# Replacements in a minibinder against thioredoxin

The target is thioredoxin.

Target sequence: MKFYLLVLFLTASCTDASQAQNQESSNQTEQTTITQENAENDEIEYLVTFIELGSVNCVPCKMMQPVMKEIEEEFGDQVKVIFYDVWTEEGQPYSQKYGIRVIPTQVFLDKHGNEYYRHEGFFPKEEIIEILKMQGVE

Starting minibinder sequence: MKELLMEENGTFFLYRLTDEDGDEYYFPYAVDEDGEEYRAIFDADEAGLKEVRMFYKWFKFRNQ

Structure prediction before any mutation:
């Protein structure tokens, strides 16, 4: 409820997207957490890249950890699962690259690396599976 | 859910939220010059407070 009142301070400014591009350093440069065996994953043609941008201790971020693990266990041959901790020097550039303002945010890329869906907050596994199926994940 | 404003600094706000079970959370909320909202939620404990400070820095230095 009180959140509506804060929106009333909205004043327009521009240009935020231009700074985000400077941090593109491609996600390929880190492979920090959920992806276990780089070599095998590198040989797989993924239908989806599922990226969570968050922190280790935010409340819904903690709830997402088992969800991401289950997705990787069930669909890891079709879906690359990546977690970026946006508080770290390694992860912070990805918060700018994807223009996130809320943690956690889930970004879904198709097999060509183009974003086709995103969600903010806790995202239940069953709903994630629906998003994965949009790209042919079975 | 009960909300208590703990801190306000320009367009940055820190709320303490209390749910029906009495559990407490820190809820930082900020609005940038374009009107975009930044927000997160943490447990109201020492680790959560540290994350609020990281959230504030993340917001403050977002264009750098």
């Amino acid at each position: 409820m009180k959140f509506y009142l804060l929106v009333l301070f909205l004043t327009a400014s521009c240009t935020d997207a231009s700074q985000a591009q400077n941090q593109e350093s491609s996600n390929q440069t880190e492979q920090t957490t959920i992806t276990q065996e780089n070599a095998e994953n590198d040989e797989i043609e993924y239908l989806v890249t599922f990226i969570e941008l968050g922190s280790v201790n935010c409340v819904p971020c903690k709830m997402m950890q088992p969800v991401m693990k289950e997705i990787e266990e069930e669909f890891g041959d079709q879906v690359k699962v990546i977690f970026y901790d946006v508080w770290t020097e390694e992860g912070q550039p990805y918060s700018q690259k994807y223009g996130i303002r809320v943690i956690p945010t889930q970004v879904f890329l198709d097999k060509h690396g183009n974003e086709y869906y995103r969600h903010e907050g806790f995202f239940p596994k069953e709903e994630i599976i629906e998003i994965l199926k949009m790209q042919g994940v079975e | 859910m009960k909300e208590l404003l703990m801190e306000e600094n320009g367009t940055f706000f820190l709320y303490r939220l209390t749910d029906e079970d009495g559990d407490e959370y820190y809820f930082p909320y900020a609005v940038d010059e374009d009107g975009e909202e930044y927000r997160a939620i943490f447990d109201a404990d020492e680790a959560g407070l540290k994350e609020v400070r990281m959230f504030y820095k993340w917001f403050k230095f977002r264009n750098q």

All structures and binding effects described here are computed predictions, not measurements.

## E51Q

The first mutant puts glutamine in place of Glu51 in the binder's helix. This glutamate hydrogen-bonds to the target's Ser55, Asn57 and Trp87, and also rests against Asn57 and bonds to its backbone. With E51Q present, the binder's hold is predicted to loosen greatly.

No reliable bound arrangement emerges. Glutamine is nearly the same shape as glutamate but neutral, which suggests that this site favors a carboxylate. The starting design remains the parent sequence, the best so far and the basis for the next mutant.

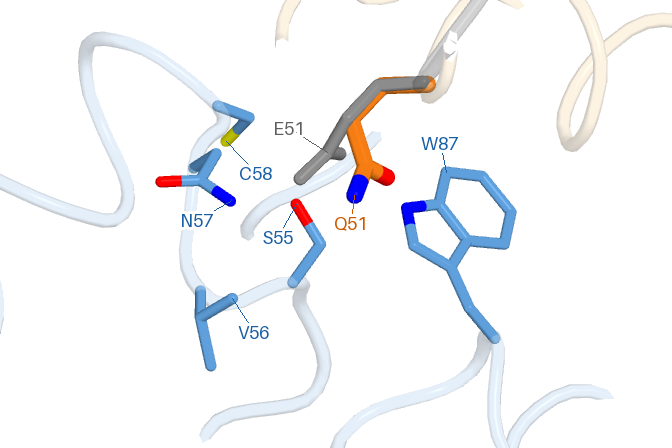
E51Q laid onto the parent's pose, with the old side chain in gray, the new one in orange, and the target's Ser55, Asn57 and Trp87 among the residues in blue. Each close-up shows one of several predicted models, with close polar atoms joined by dashes; the text goes by what most predictions agree on, which may be fewer bonds.

## Y38L

Leucine replaces Tyr38, which lies on the binder's fourth strand against the target's Arg101. Judged against the parent sequence, the mutant's predicted hold is neither much firmer nor much looser.

Leu38 still meets Arg101, so an aromatic ring seems dispensable. The pose shifts: binder Glu51 gains packing against target Trp87, while binder Trp58 and Arg62 lose touch with target Ser95 and Gln96, respectively. The replacement is not kept.

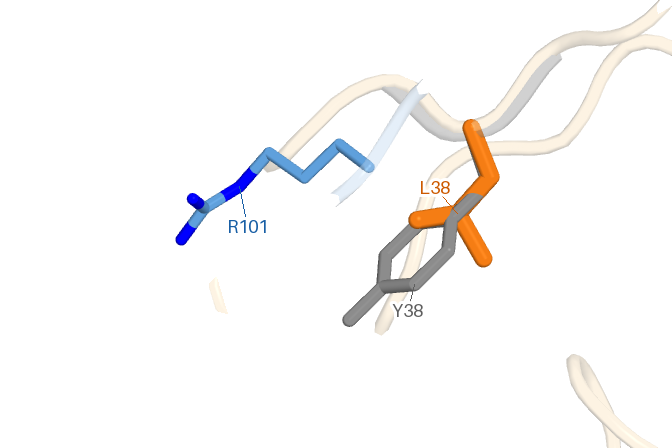
Y38L beside the target's Arg101, with the parent laid onto the mutant's pose.

## Y15F

This replacement removes the hydroxyl from Tyr15, on the binder's second strand, which has no consistent contact with the target. In summary, Y15F is a predicted setback.

The mutant cannot be placed on the target with confidence, and the interface contacts do not explain why. The hydroxyl might support the binder's own fold. Tyr15 stays.

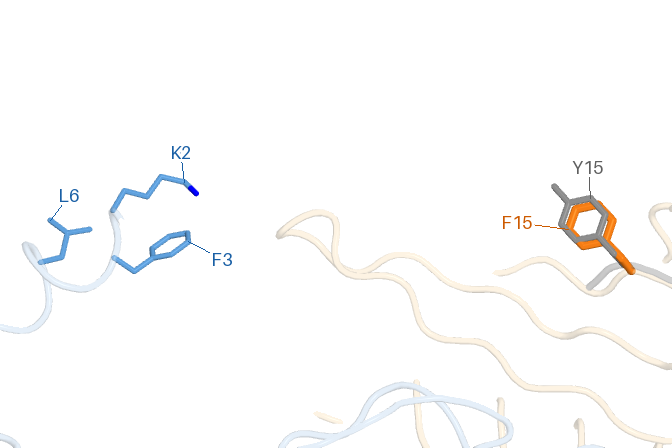
Y15F shown with the target's Lys2, Phe3 and Leu6.

## W58Q

Glutamine replaces Trp58 in the binder's helix. The tryptophan lies against the target's Trp87, Ser95, Ile100 and Arg101, and hydrogen-bonds to Ser95. When introduced into this binder, W58Q severely impairs predicted binding.

The complex becomes poorly defined. Glutamine can form hydrogen bonds, but it probably cannot cover the surface that the broad indole ring does. The parent sequence keeps Trp58.

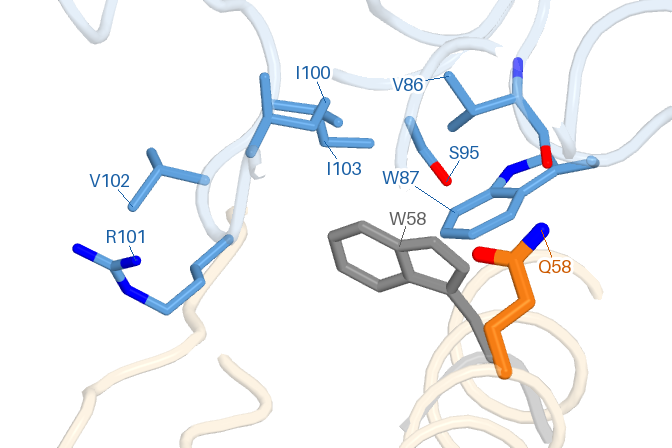
W58Q laid onto the parent's pose, among the target's Trp87, Ser95, Ile100 and Arg101.

## E51D

Aspartate shortens the binder's Glu51, the hydrogen-bond partner of target Ser55, Asn57 and Trp87, by one methylene group. Per the model, E51D boosts affinity for the target.

The pose shifts, and Asp51 retains only the hydrogen bond to Trp87, so its contacts alone do not explain the gain. Perhaps the shorter chain lets the binder settle more comfortably while preserving the charge that glutamine lacks. E51D joins the parent sequence.

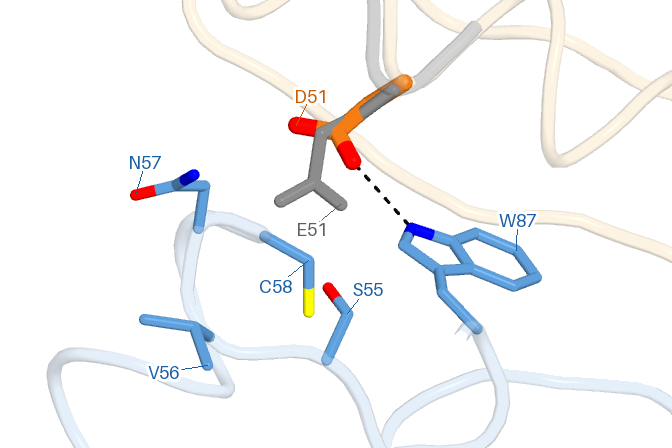
E51D with the target's Ser55, Asn57 and Trp87.

## F55Y

This mutant adds a hydroxyl to Phe55, a residue of the binder's helix that leans on the target's Trp87. With F55Y in place, the binder's hold is expected to loosen sharply.

No dependable pose is found. A buried hydroxyl needs both room and a hydrogen-bond partner, and this spot may lack either one. Phe55 is retained.

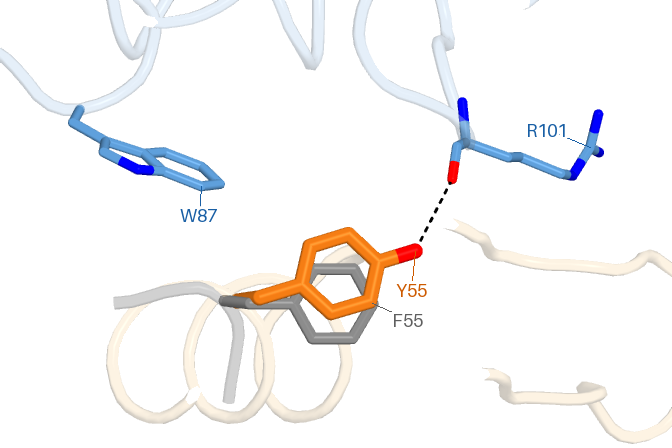
F55Y with the target's Trp87 and Arg101.

## D51M

Methionine replaces the binder's Asp51, which hydrogen-bonds to the target's Trp87. Judged against the parent sequence, the mutant's modelled hold is far looser.

Its position on the target is uncertain. Methionine is uncharged and a poor hydrogen-bond acceptor. Read alongside E51Q, this result points to the carboxylate as the feature that matters, and Asp51 stays.

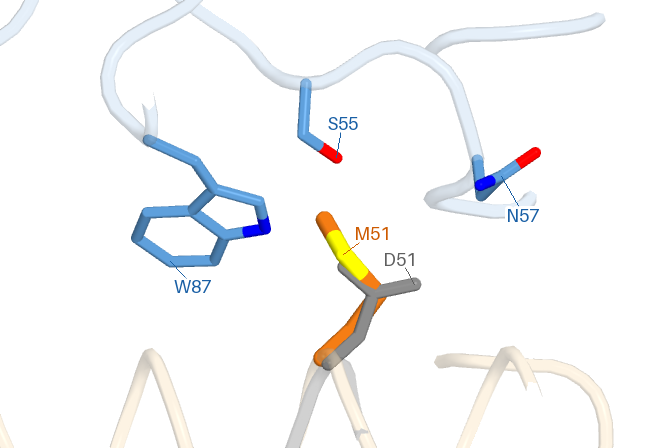
D51M laid onto the parent's pose, near the target's Ser55, Asn57 and Trp87.

## R39M

Arg39, on the binder's fourth strand, becomes methionine. Its backbone pairs with that of the target's Arg101, and it also lies against target Val102 and forms a salt bridge with Glu120. The computed verdict on R39M is a major setback.

The mutant has no well-defined bound pose. Methionine cannot form the salt bridge, but that need not be the cause, since it may also be less able to support the local packing or strand pairing. The replacement is dropped.

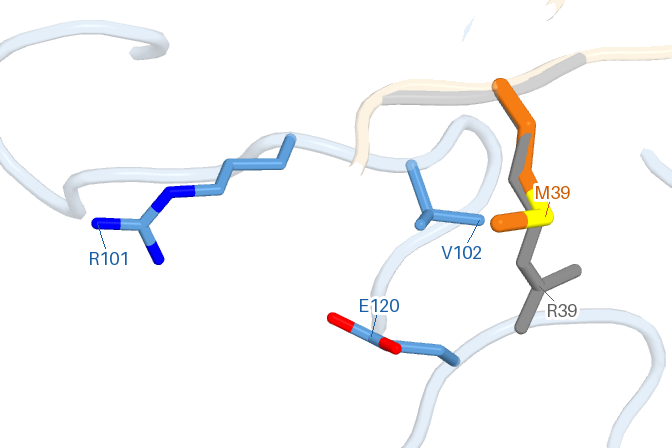
R39M laid onto the parent's pose, with the target's Arg101, Val102 and Glu120.

## F42R

Arginine replaces Phe42, a binder loop residue whose ring nestles against the target's Cys58 and Ile103. When introduced into this binder, F42R is predicted to impair binding greatly.

No convincing complex results. The likely difficulty is that a flexible, charged side chain must shed water to occupy a largely nonpolar site. The parent sequence is unchanged.

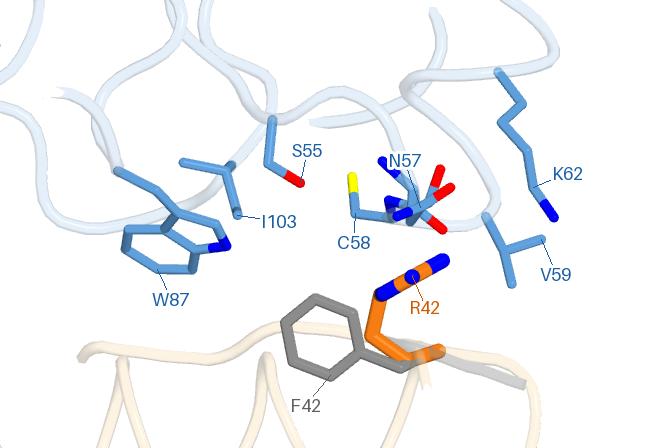
F42R laid onto the parent's pose, among the target's Cys58, Val59, Trp87 and Ile103.

## E36N

Asparagine replaces Glu36 on the binder's fourth strand. In the current parent sequence, this glutamate touches the target's Arg101 without the salt bridge seen in the starting design. Per the model, E36N raises affinity for the target.

Asn36 also rests against Arg101, so the contacts offer no clear reason for the gain. It seems that a neighboring arginine does not always call for an acid. E36N is carried forward with E51D.

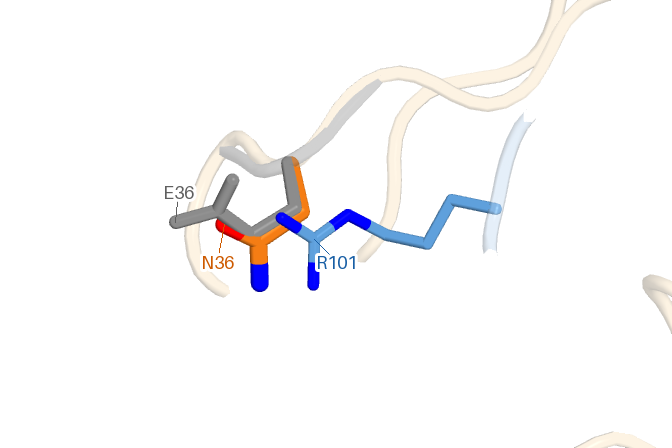
E36N beside the target's Arg101, with the parent laid onto the mutant's pose.

## I41L

The binder's loop residue Ile41 becomes leucine. The isoleucine touches the target's Leu10 and Pro60, and its main chain hydrogen-bonds to that of target Val59. Provided I41L is present, the binder's hold is predicted to tighten.

In a shifted pose, Leu41 keeps the main-chain bond and the Pro60 contact, leaves Leu10 and now packs against Val59. Leucine branches one carbon farther from the backbone than isoleucine, which may fit this nonpolar patch better. The parent sequence now carries E36N, I41L and E51D.

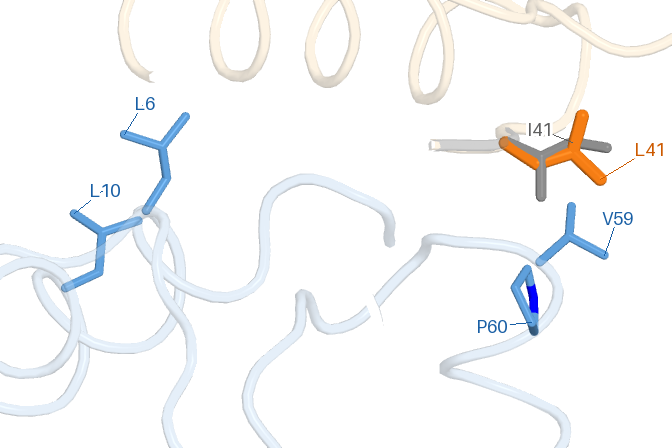
I41L with the target's Leu6, Leu10, Val59 and Pro60.

## F55I

Isoleucine replaces the binder's Phe55, whose ring sits against the target's Trp87. Compared with the parent sequence, the mutant has a much looser predicted hold.

It yields no trustworthy pose. Isoleucine is nonpolar, but it lacks a flat face and branches close to the helix backbone. Together with F55Y, this suggests that Trp87 prefers an unsubstituted aromatic neighbor here, and Phe55 stays.

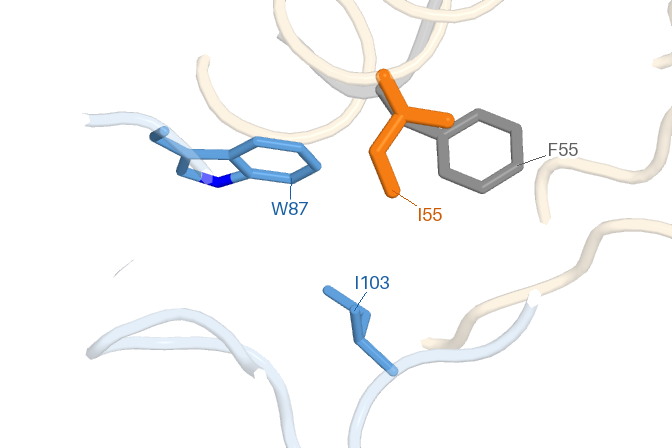
F55I laid onto the parent's pose, near the target's Trp87 and Ile103.

## R39Y

Tyrosine replaces the binder's Arg39, which now makes backbone hydrogen bonds with the target's Arg101 and Ile103, as well as touching Val102 and forming the salt bridge with Glu120. In summary, R39Y is predicted to be a roughly neutral change.

The pose shifts, and Tyr39 preserves the backbone bonds and the Val102 contact without the salt bridge. Loss of charge alone therefore seems not to explain R39M. Tyrosine favors strands and may sustain the pairing and packing better than methionine does. With no clear gain, Arg39 remains.

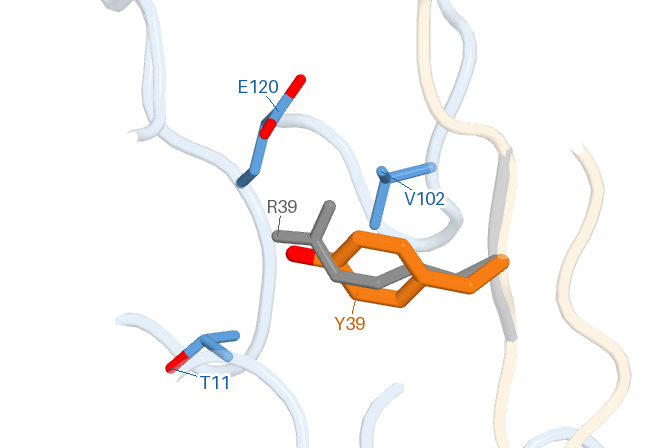
R39Y with the target's Thr11, Val102 and Glu120, the parent laid onto the mutant's pose.

## D43V

Valine replaces Asp43, a binder loop residue that forms a salt bridge with the target's Lys62. When introduced into this binder, D43V strongly impairs modelled binding.

The bound arrangement is left unresolved. Valine removes the charge pairing and may also disfavor the loop's shape, and this mutant cannot separate the two effects. Asp43 is kept.

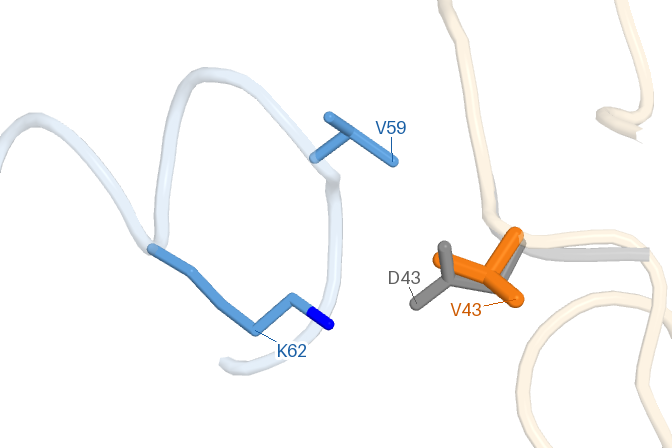
D43V laid onto the parent's pose, beside the target's Val59 and Lys62.

## F42W

Tryptophan replaces the binder's Phe42, which in the current parent sequence contacts the target's Trp87 as well as Cys58 and Ile103. Per the model, F42W greatly lowers affinity for the target.

The mutant finds no clear seat on the target. Being aromatic is apparently not enough, as the larger indole may overfill a space that suits a phenyl ring. The replacement is set aside.

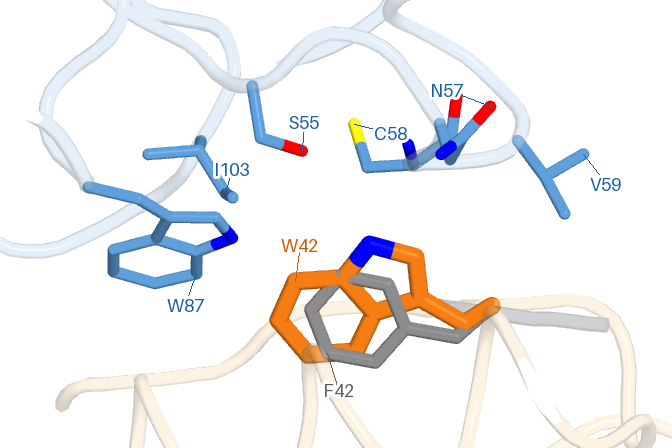
F42W laid onto the parent's pose, among the target's Cys58, Trp87 and Ile103.

## Y38E

Glutamate replaces the binder's Tyr38, which lies along the target's Arg101. With Y38E present, the predicted hold loosens greatly.

No reliable complex is obtained, although the new charge is opposite to arginine's. Since leucine is tolerated here, the position probably supplies nonpolar packing against Arg101, which a strongly hydrated carboxylate does poorly. Tyr38 stays.

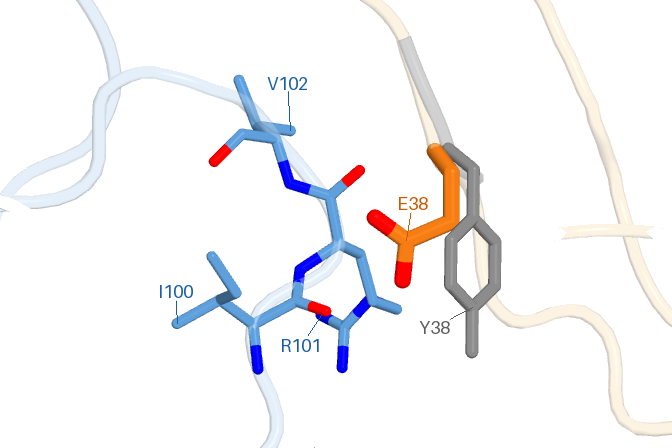
Y38E laid onto the parent's pose, with the target's Ile100, Arg101 and Val102.

## E46K

Lysine reverses the charge of Glu46, a residue in the binder's helix with no lasting target contact. Judged against the parent sequence, the mutant's computed hold is about the same.

The pose shifts, but Lys46 likewise finds no regular partner on the target. The position probably faces solvent, where either charge is acceptable. The replacement is not carried forward.

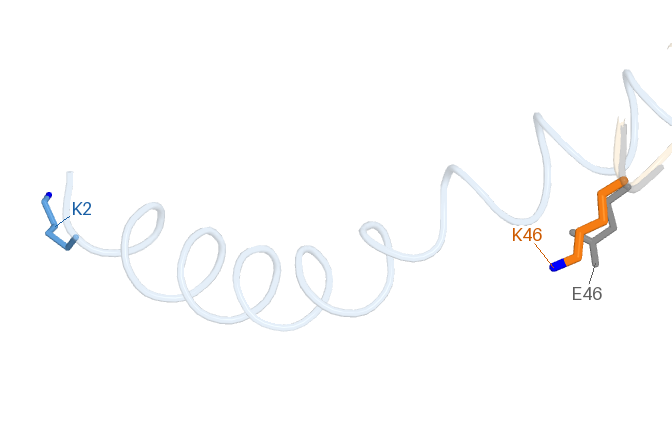
E46K shown with the target's Lys2.

## Y38K

Lysine replaces the binder's Tyr38 at its contact with the target's Arg101. The prediction for Y38K amounts to a large setback.

The mutant cannot be positioned reliably. Repulsion from Arg101 may contribute, but glutamate also fares badly, so the simpler inference is that this position needs an uncharged packing surface. The parent sequence keeps its tyrosine.

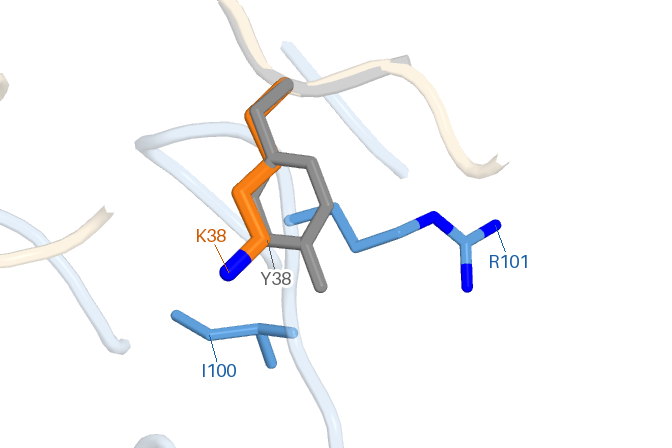
Y38K laid onto the parent's pose, next to the target's Ile100 and Arg101.

## F42N

Asparagine replaces the binder's Phe42 where it meets the target's Cys58, Trp87 and Ile103. When introduced into this binder, F42N is expected to impair binding severely.

No well-supported pose emerges. A small polar amide probably leaves the nonpolar site underfilled. Taken with the arginine and tryptophan mutants, this suggests that both size and chemistry matter, and Phe42 is retained.

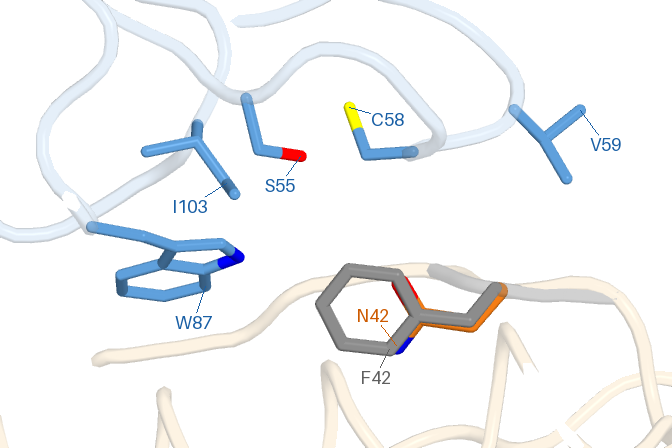
F42N laid onto the parent's pose, among the target's Cys58, Trp87 and Ile103.

## The best design and what the target favors

The best design carries E36N, I41L and E51D. Its predicted binding is far better than that of the starting design, and its interface is modelled with confidence.

Final sequence: MKELLMEENGTFFLYRLTDEDGDEYYFPYAVDEDGNEYRALFDADEAGLKDVRMFYKWFKFRNQ

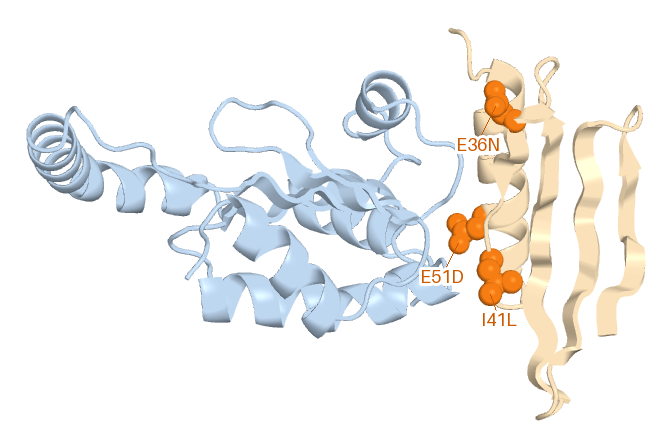
The whole final complex, with the target pale blue, the binder pale orange and the side chains from E36N, I41L and E51D as orange spheres.

Along the binder's fourth strand, the predictions favor backbone pairing between position 39 and the target's Arg101 and Ile103. Arginine or tyrosine serves there, touching target Val102, whereas methionine does not. Beside target Arg101, they favor asparagine over glutamate at binder position 36, and an uncharged packing residue such as tyrosine or leucine at 38. Charge of either sign is best avoided at 38.

In the binder's adjoining loop, they favor leucine at 41 against the target's Val59 and Pro60, and aspartate over valine at 43, opposite target Lys62. Position 42 calls for phenylalanine against the target's Cys58, Trp87 and Ile103, as the larger, charged and small polar alternatives all fare far worse.

In the binder's helix, the predicted interface centers on the target's Trp87, which meets binder Asp51, Met54, Phe55 and Trp58. The predictions favor a carboxylate at 51, preferably aspartate, a plain phenyl ring at 55 and the broad ring of tryptophan at 58. They disfavor neutralizing position 51, adding a hydroxyl or losing the ring at 55, and shrinking 58 to glutamine. They also favor keeping the binder's Tyr15, even though it makes no consistent contact with the target.